Editing a minibinder against a Caldisphaera DUF424 protein

The target is a DUF424 domain-containing protein from Caldisphaera.

Target sequence: MSYYINIINLETGEIMISMADKEIIGKKFEQRDGIVIDVDQNFYGSKLVDDEEALIYLKSADILILTGSKIVDMAIKEGIVNPDSVLEINGVKHVQVYKFAF

Starting binder sequence: MKIKEVLEKLEEVKEALEEAGAKNYAEIAEKAYELVKKSKKGRKFAKEILEIRLNFLEKNLRGKLFEKVKKILEEVLKILD

Predicted starting complex, target first:
């Protein structure tokens, strides 16, 4: 399976990674209250990675922004994402993970 | 005193998003709040996150909800600058 990926290195040293399932890139999923899952290619990137590479990135990022049932379900299976934190619109999942302590 | 103003504004964004049913997106404001409160380095980190996430929210929120959130977050970014 393939996923779009964008890697952003923050000046403060953290790595923010966004990933989206290939099949949903460029699509929008809206619910009634003005809340959208917009799978914007500029945000999720133009580079494709496979399941093995995606898993490495899921484990290495400080901040994850994930859209699509395939990438979100992978992150849940690996214990990186709490299912209770997932936004779902029309069967499309979105979640964010902040891996730093406060 | 300006940091207290930032914290109040971030709580306002969180509450607005939660009331609209966007609890997932409210986490952006929650994490920024915690970072700003923690340290000077945390404030810089929060600023970078908020700049990126404001562009995200522009595409993922609609109408009056987005306009309210945008106004508040732009004020926060101006203070953190």
């Amino acid at each position: 399976m393939s996923y779009y990926i964008n890697i952003i290195n923050l000046e403060t040293g953290e790595i923010m990674i966004s990933m989206a399932d290939k099949e949903i890139i460029g699509k929008k999923f809206e619910q009634r209250d003005g809340i959208v899952i917009d799978v914007d290619q500029n945000f999720y990137g133009s580079k494709l990675v496979d399941d093995e590479e995606a898993l490495i990135y899921l484990k290495s990022a400080d901040i994850l922004i994930l859209t699509g049932s395939k990438i979100v379900d992978m992150a849940i299976k690996e214990g990186i994402v709490n299912p209770d934190s997932v936004l779902e619109i029309n069967g499309v999942k979105h979640v964010q993970v902040y891996k730093f302590a406060f | 005193m300006k940091i207290k103003e930032v914290l109040e504004k971030l709580e306002e964004v969180k509450e607005a998003l939660e009331e609209a049913g966007a609890k997932n997106y409210a986490e952006i404001a929650e994490k920024a709040y915690e970072l700003v409160k923690k340290s000077k380095k945390g404030r810089k980190f929060a600023k970078e996150i908020l700049e990126i996430r404001l562009n995200f929210l522009e595409k993922n929120l609609r109408g009056k909800l987005f306009e309210k959130v945008k106004k508040i977050l732009e004020e926060v970014l101006k203070i953190l600058d």

Every structure and outcome here reflects how a predictive model sees the interface, and none is a laboratory measurement.

Variant 1. The edits are N24A+K59H. The binder's Asn24, in helix 2, hydrogen-bonds to the target's Gln96 and the backbone of Ser85 while resting against Leu87. Lys59, in binder helix 3, lies against the target's Asp38 and Asp40. The pair is predicted to be deleterious. Ala24 keeps only a packing contact with Ser85, His59 merely grazes Asp38, and the binder shifts on the target. Losing the hydrogen-bonding amide or the positive charge beside the aspartates could each be costly, and this variant cannot separate them.

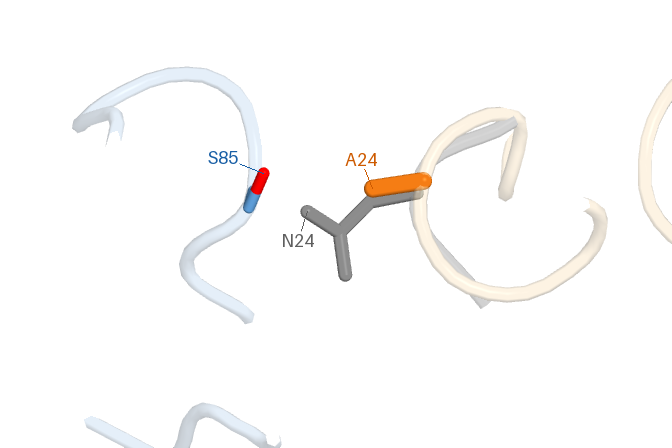
N24A near the target's Ser85, with the old binder laid onto the new pose; in the close-ups, the old side chain is gray, the new one orange and target residues blue. Only one of the repeated predictions is pictured each time, with dashes for its possible hydrogen bonds; the text counts only contacts that most of the models share.

Variant 2. F66R replaces a phenylalanine in binder helix 4 that has no lasting contact with the target. Computed binding goes up, and this becomes the best design so far. Arg66 makes no lasting contact either, so the interface does not explain the gain. An effect on the binder's own fold or overall charge is possible. F66R is carried forward.

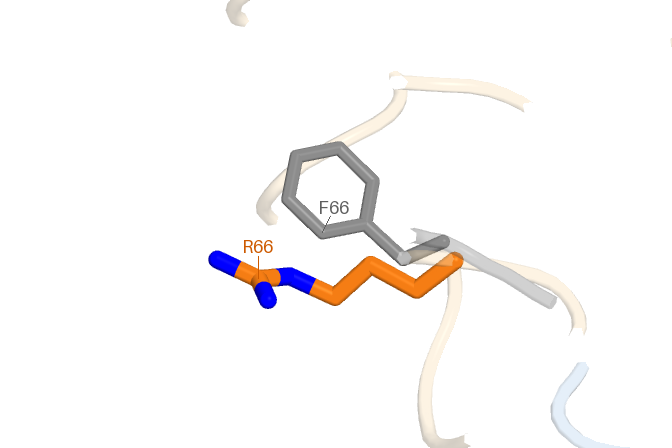
F66R, with no target residue near enough to be drawn.

Variant 3. In L35F+E48F, both new residues are aromatic. Leu35, in binder helix 2, touches the target's Phe100. Glu48, in helix 3, packs against the target's Leu10 and Glu11 and hydrogen-bonds to the Glu11–Thr12 loop, although it lies near the like charges of Glu11 and Glu14. The combination is predicted to be damaging. Phe35 meets Phe102 instead, Phe48 retains only Leu10, and the binder moves, breaking the bonds from its Asn24 to Ser85 and Gln96. The hydrogen bonds of Glu48 may be worth more than its repulsion costs, but the extra bulk at 35 could also be responsible.

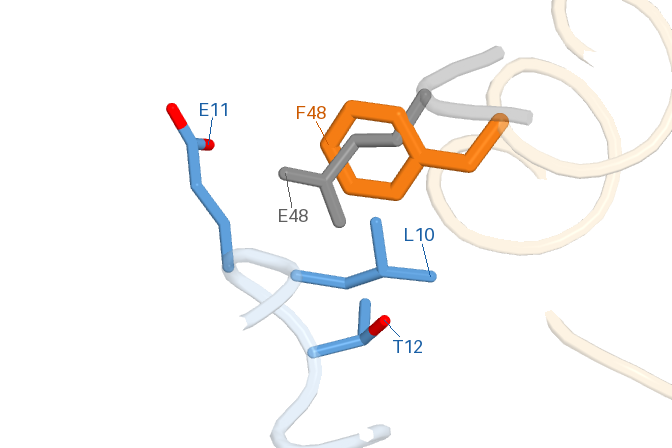
E48F beside the target's Leu10, Glu11 and Thr12.

Variant 4. I28P puts proline into binder helix 2, where Ile28 leans on the target's Gln96. Computed binding goes down. Pro28 touches both Gln96 and Tyr98, while the binder's Arg53 loses contact with the target's Ile65. Proline lacks the backbone NH that a helix uses for hydrogen bonding, so strain in helix 2 probably outweighs the added contact.

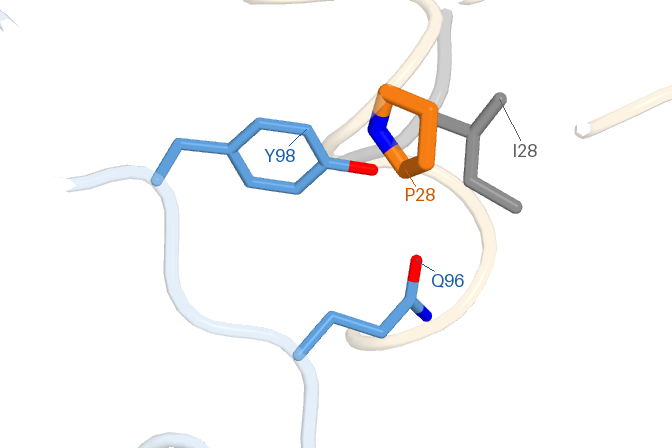
I28P with the target's Gln96 and Tyr98.

Variant 5. N24D+N60D turns two binder amides into acids. Asn24 bonds to the target's Ser85, His94 and Gln96. Asn60, in helix 3, pairs its backbone with that of the target's Val36, bonds to the backbone of Asp38 and packs against both. The edits are predicted to be severely deleterious. The model no longer places the binder with any confidence, so there are no new contacts to read. Aspartate has nearly the shape of asparagine, but its side chain cannot donate a hydrogen bond and brings a negative charge. Either change might matter at either position.

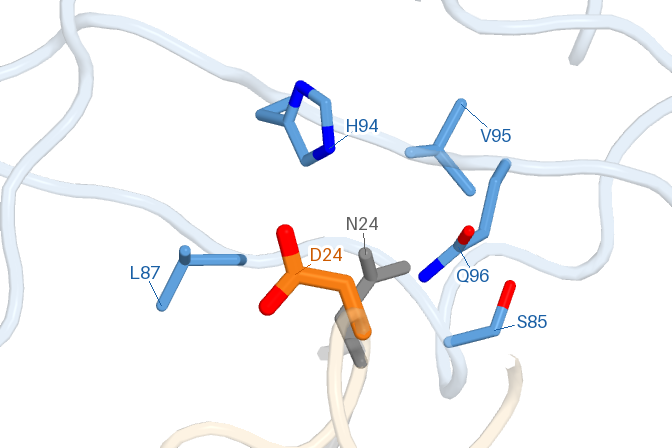
N24D laid onto the earlier design's pose, with the target's Ser85, Leu87, His94, Val95 and Gln96.

Variant 6. N60Y changes the binder's Asn60 alone, at its site against the target strand carrying Val36 and Asp38. Computed binding falls sharply. Tyr60 preserves the backbone pairing with Val36, which needs no particular side chain, but loses the packing and the bond to Asp38. Over in helix 2, the hydrogen bonds of Asn24 are rearranged as well. A large ring seems unable to replace a compact amide here, and the disturbance appears to spread across the interface.

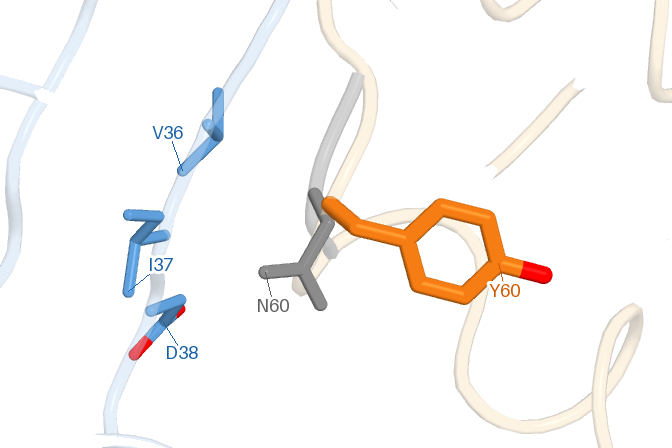
N60Y alongside the target's Val36, Ile37 and Asp38.

Variant 7. I52W enlarges a residue in binder helix 3 that sits on the target's hydrophobic Ile8 and Met16. The edit is predicted to be very damaging. Trp52 touches the same residues, while the binder's Asn24 loses its backbone bond to the target's Gln96. These contacts only partly explain so large a drop. Isoleucine may already fill the available space, in which case the indole ring would wedge the surfaces apart without finding new partners.

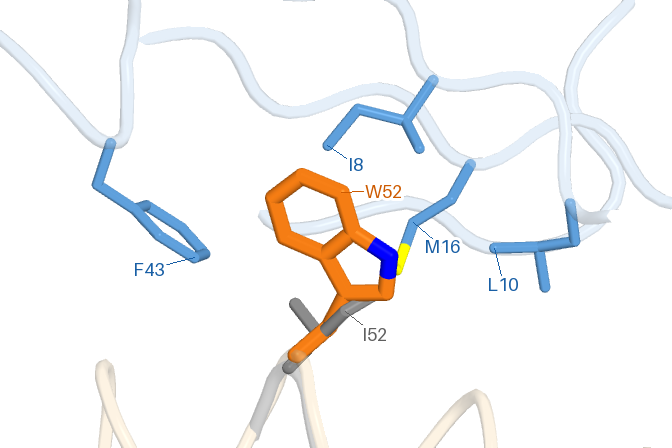
I52W among the target's Ile8, Leu10, Met16 and Phe43.

Variant 8. K41R swaps one positive residue for another in binder helix 3, where Lys41 only brushes the target's Thr12. The edit is predicted to be beneficial and joins F66R in the best design so far. Arg41 hydrogen-bonds to the backbone of Thr12 and forms a salt bridge with the target's Glu14. Since the charge is unchanged, the likely advantage is geometric: arginine reaches a little farther, and its flat guanidinium group can donate hydrogen bonds to several partners at once.

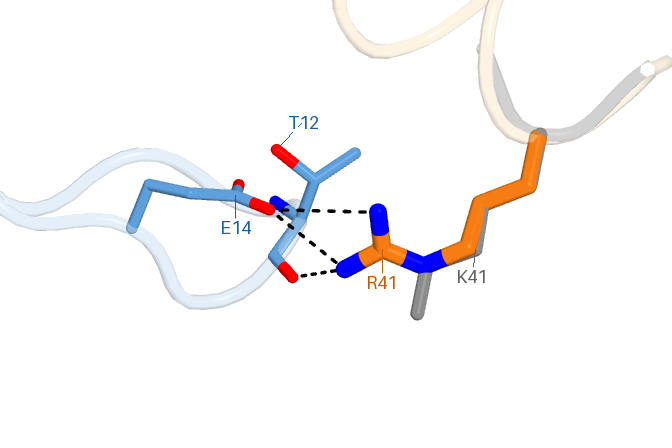
K41R with the target's Thr12 and Glu14.

Variant 9. N24W returns to the binder asparagine that links the target's Ser85 and Gln96 and lies against Leu87. Computed binding goes down steeply. Trp24 bonds to the backbone of Val86 and packs against Val86 and Leu87, but the links to Ser85 and Gln96 vanish, and the neighboring binder Tyr25 loses the target's His94. Together with the alanine and aspartate variants, this suggests that the site favors a small, neutral side chain that can both donate and accept hydrogen bonds.

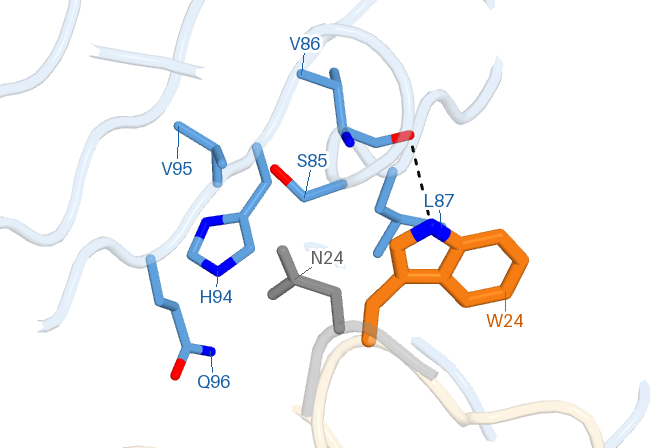
N24W with the target's Ser85 to Leu87 and His94 to Gln96.

Variant 10. K59E reverses the charge of the binder lysine lying against the target's Asp38 and Asp40. The predicted effect is strongly deleterious. Glu59 still touches both aspartates, but now places a negative charge beside theirs. Repulsion is the natural inference, and a preference for positive charge would also fit variant 1, whose histidine is mostly uncharged at neutral pH.

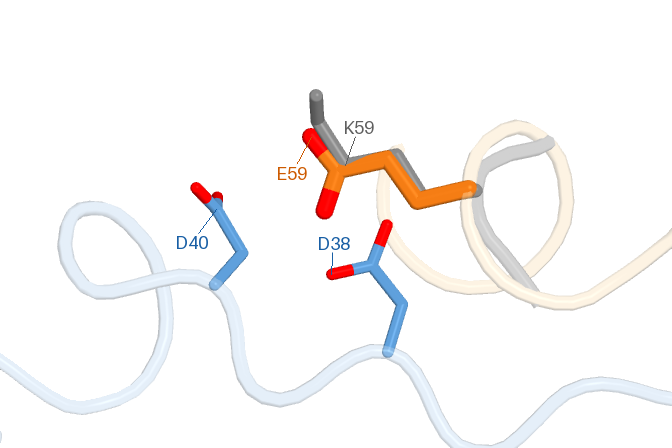
K59E next to the target's Asp38 and Asp40.

Variant 11. F56M replaces the ring in binder helix 3 that contacts the target's Phe43 and His94. Computed binding declines. Met56 keeps Phe43 but trades His94 for Asp40. The binder's Lys59 gains a salt bridge to Asp40, while Asn60 stops packing against Asp38. A flat, rigid ring probably fits between the target's aromatic side chains better than a flexible methionine does.

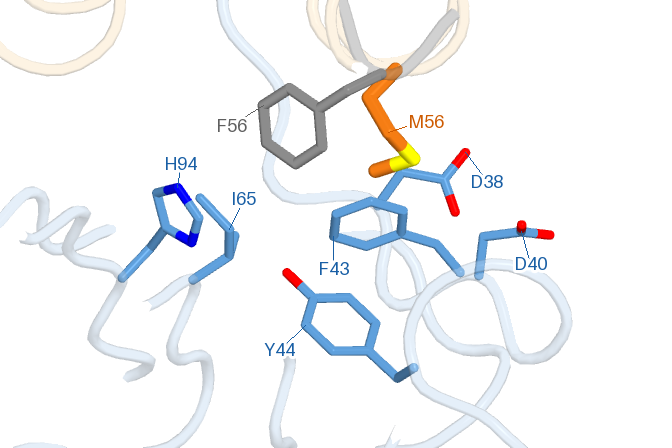
F56M with nearby target residues, including Asp40, Phe43 and His94.

Variant 12. A32S adds a hydroxyl to a position in binder helix 2 that has no persistent target contact. This is predicted to be damaging. Ser32 does not engage the target either, and the binder's Asn24 slips off the target's Leu87. The contacts say little about the cause, though serine favors helices less than alanine does and may loosen this one.

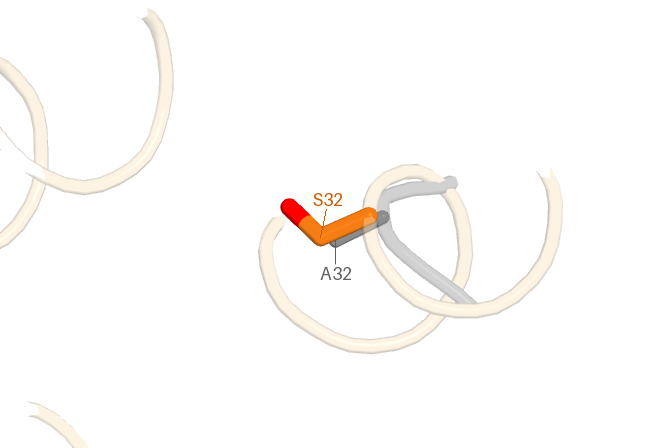
A32S, with no target residue within drawing range.

Variant 13. The edits are K31R+L65K. Lys31, in binder helix 2, lies across the target's Tyr98 and Phe102, and Leu65, in helix 4, lightly touches the target's Asp33, Gly34 and Ile35. Computed binding drops a long way. Arg31 keeps the same aromatic partners, whereas Lys65 just grazes Asp33, and the packing of the binder's Asn60 moves from Asp38 to Val36. Leucine may help hold this part of the binder in shape, but neither edit can be blamed alone.

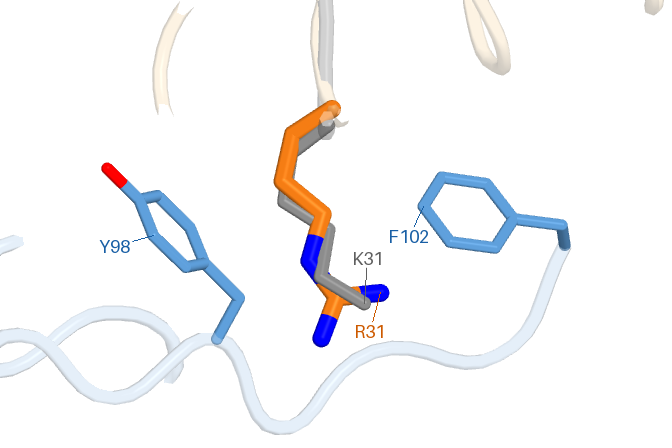
K31R against the target's Tyr98 and Phe102.

Variant 14. K31T+E34M alters two residues in binder helix 2: Lys31, on the target's Tyr98 and Phe102, and Glu34, on Phe102. The pair is predicted to be neutral, and the best design so far stays as it is. Thr31 keeps both partners and adds Phe100, while Met34 stays on Phe102. This aromatic patch seems to accept varied side chains without needing a particular charge, although opposing effects of the edits could be canceling.

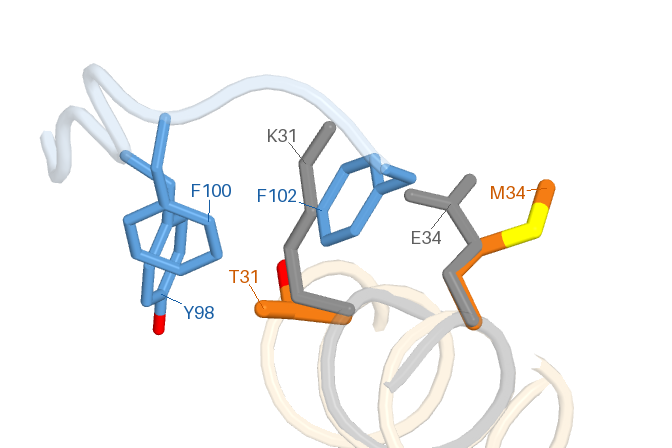
K31T+E34M with the target's Tyr98, Phe100 and Phe102.

Variant 15. L65P changes only the helix 4 leucine of the binder that skims the target's Asp33, Gly34 and Ile35. It is predicted to be highly deleterious. Pro65 has no stable target contact, and more distant contacts give way too: binder Tyr25 leaves the target's His94, and binder Ile28 leaves Gln96. Proline may distort the helix, but the lysine variant also fared badly, so a shared explanation would be the loss of a hydrophobic side chain that supports the binder's fold.

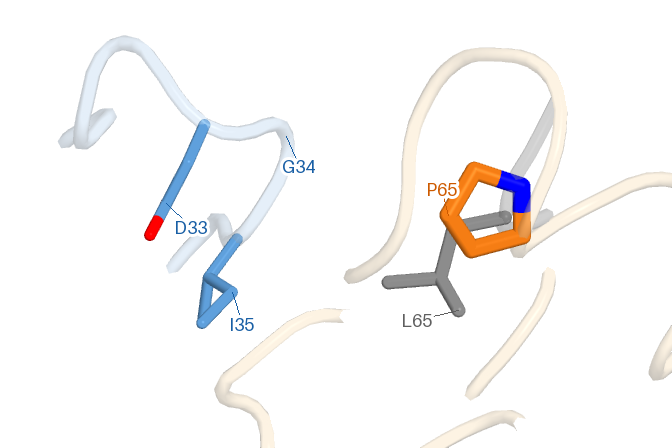
L65P near the target's Asp33, Gly34 and Ile35.

Variant 16. N60D isolates one edit from variant 5, at the binder asparagine that bonds to the backbones of the target's Val36 and Asp38. Computed binding goes down markedly. Asp60 retains those bonds, yet the binder's Asn24 loses its bonds to Gln96, and Tyr25 loses its bond to Val36. A negative charge close to the target's Asp38 may unsettle the wider interface. With tyrosine also scoring poorly, position 60 appears to need both compactness and neutrality.

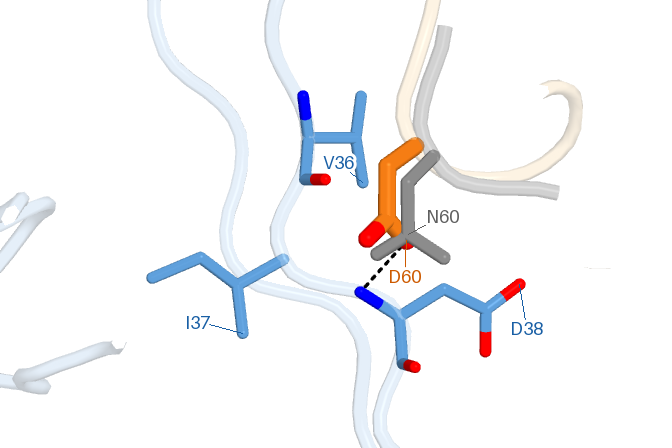
N60D alongside the target's Val36, Ile37 and Asp38.

Variant 17. E34K+F45L edits the binder's Glu34, which rests on the target's Phe102, and Phe45, in helix 3, which contacts the target's Leu10, Glu14, Ile63 and Phe100. The combination is predicted to be advantageous, and both edits enter the best design so far. Lys34 remains on Phe102, and Leu45 sits against Thr12, Glu14 and Phe100. The binder's Lys38 gains a bond to the backbone of the target's Ala101. Lys59 also forms a salt bridge with Asp40, but that appears in several poorer variants and is weak evidence. Lysine may suit this acid-rich target, or the smaller leucine may allow closer seating; the credit cannot be divided.

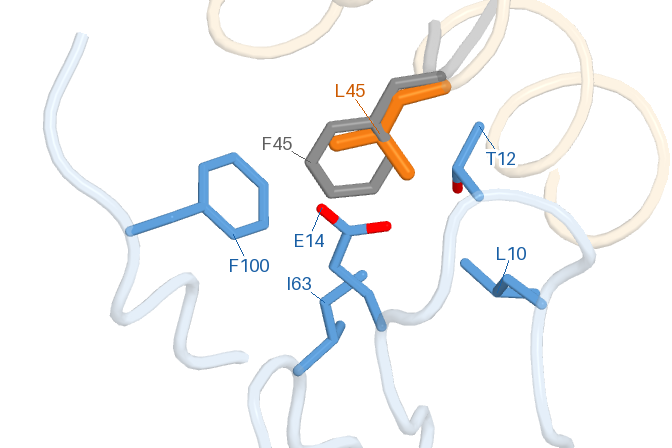
F45L with the target's Leu10, Thr12, Glu14, Ile63 and Phe100.

Variant 18. I28P is tried on the updated binder, whose Ile28 still rests on the target's Gln96. The edit is predicted to be deleterious. As in variant 4, Pro28 adds Tyr98 while the binder's Arg53 loses the target's Ile65, and here the bond from Lys38 to the target's Ala101 disappears too. The same result in two backgrounds supports the inference that helix 2 accommodates proline poorly.

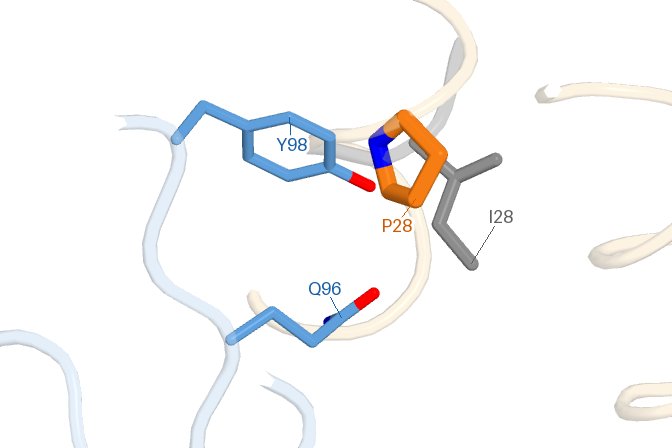
I28P in the updated binder, with the target's Gln96 and Tyr98.

The best design overall is variant 17, which carries E34K+K41R+F45L+F66R. Its interface is confidently modelled, and its predicted binding is far better than that of the starting design.

Final binder sequence: MKIKEVLEKLEEVKEALEEAGAKNYAEIAEKAYKLVKKSKRGRKLAKEILEIRLNFLEKNLRGKLREKVKKILEEVLKILD

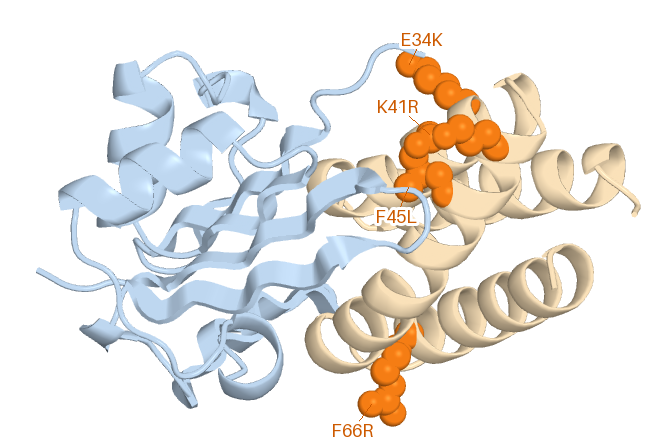
The whole final complex, with the target in pale blue, the binder in pale orange and the side chains that differ from the start as orange spheres.

The predictions favor a binder that anchors itself with small, neutral amides: Asn24 at the target's Ser85 and Gln96, and Asn60 along the strand at Val36 and Asp38. Between them they favor well-fitted hydrophobic side chains, with Ile52 on the target's Ile8 and Met16, and the ring of Phe56 against Phe43 and His94. The target's acidic patches suit positive residues, namely Arg41 by Glu14 and Lys59 by Asp38 and Asp40. The binder's Glu48 is probably worth keeping for its hydrogen bonds to the Glu11–Thr12 loop, though it was never changed alone.

There appears to be more freedom at binder positions 31 and 34, which face the target's aromatic tail. Lys34 and Leu45 are favored as a pair, and Arg66 is favored for reasons the contacts do not reveal. The predictions argue against bulky rings at binder positions 24, 52 and 60, negative charge at 59 and 60, proline at 28 and 65, and serine at 32. They also favor leaving Leu65 in place, however lightly it touches the target.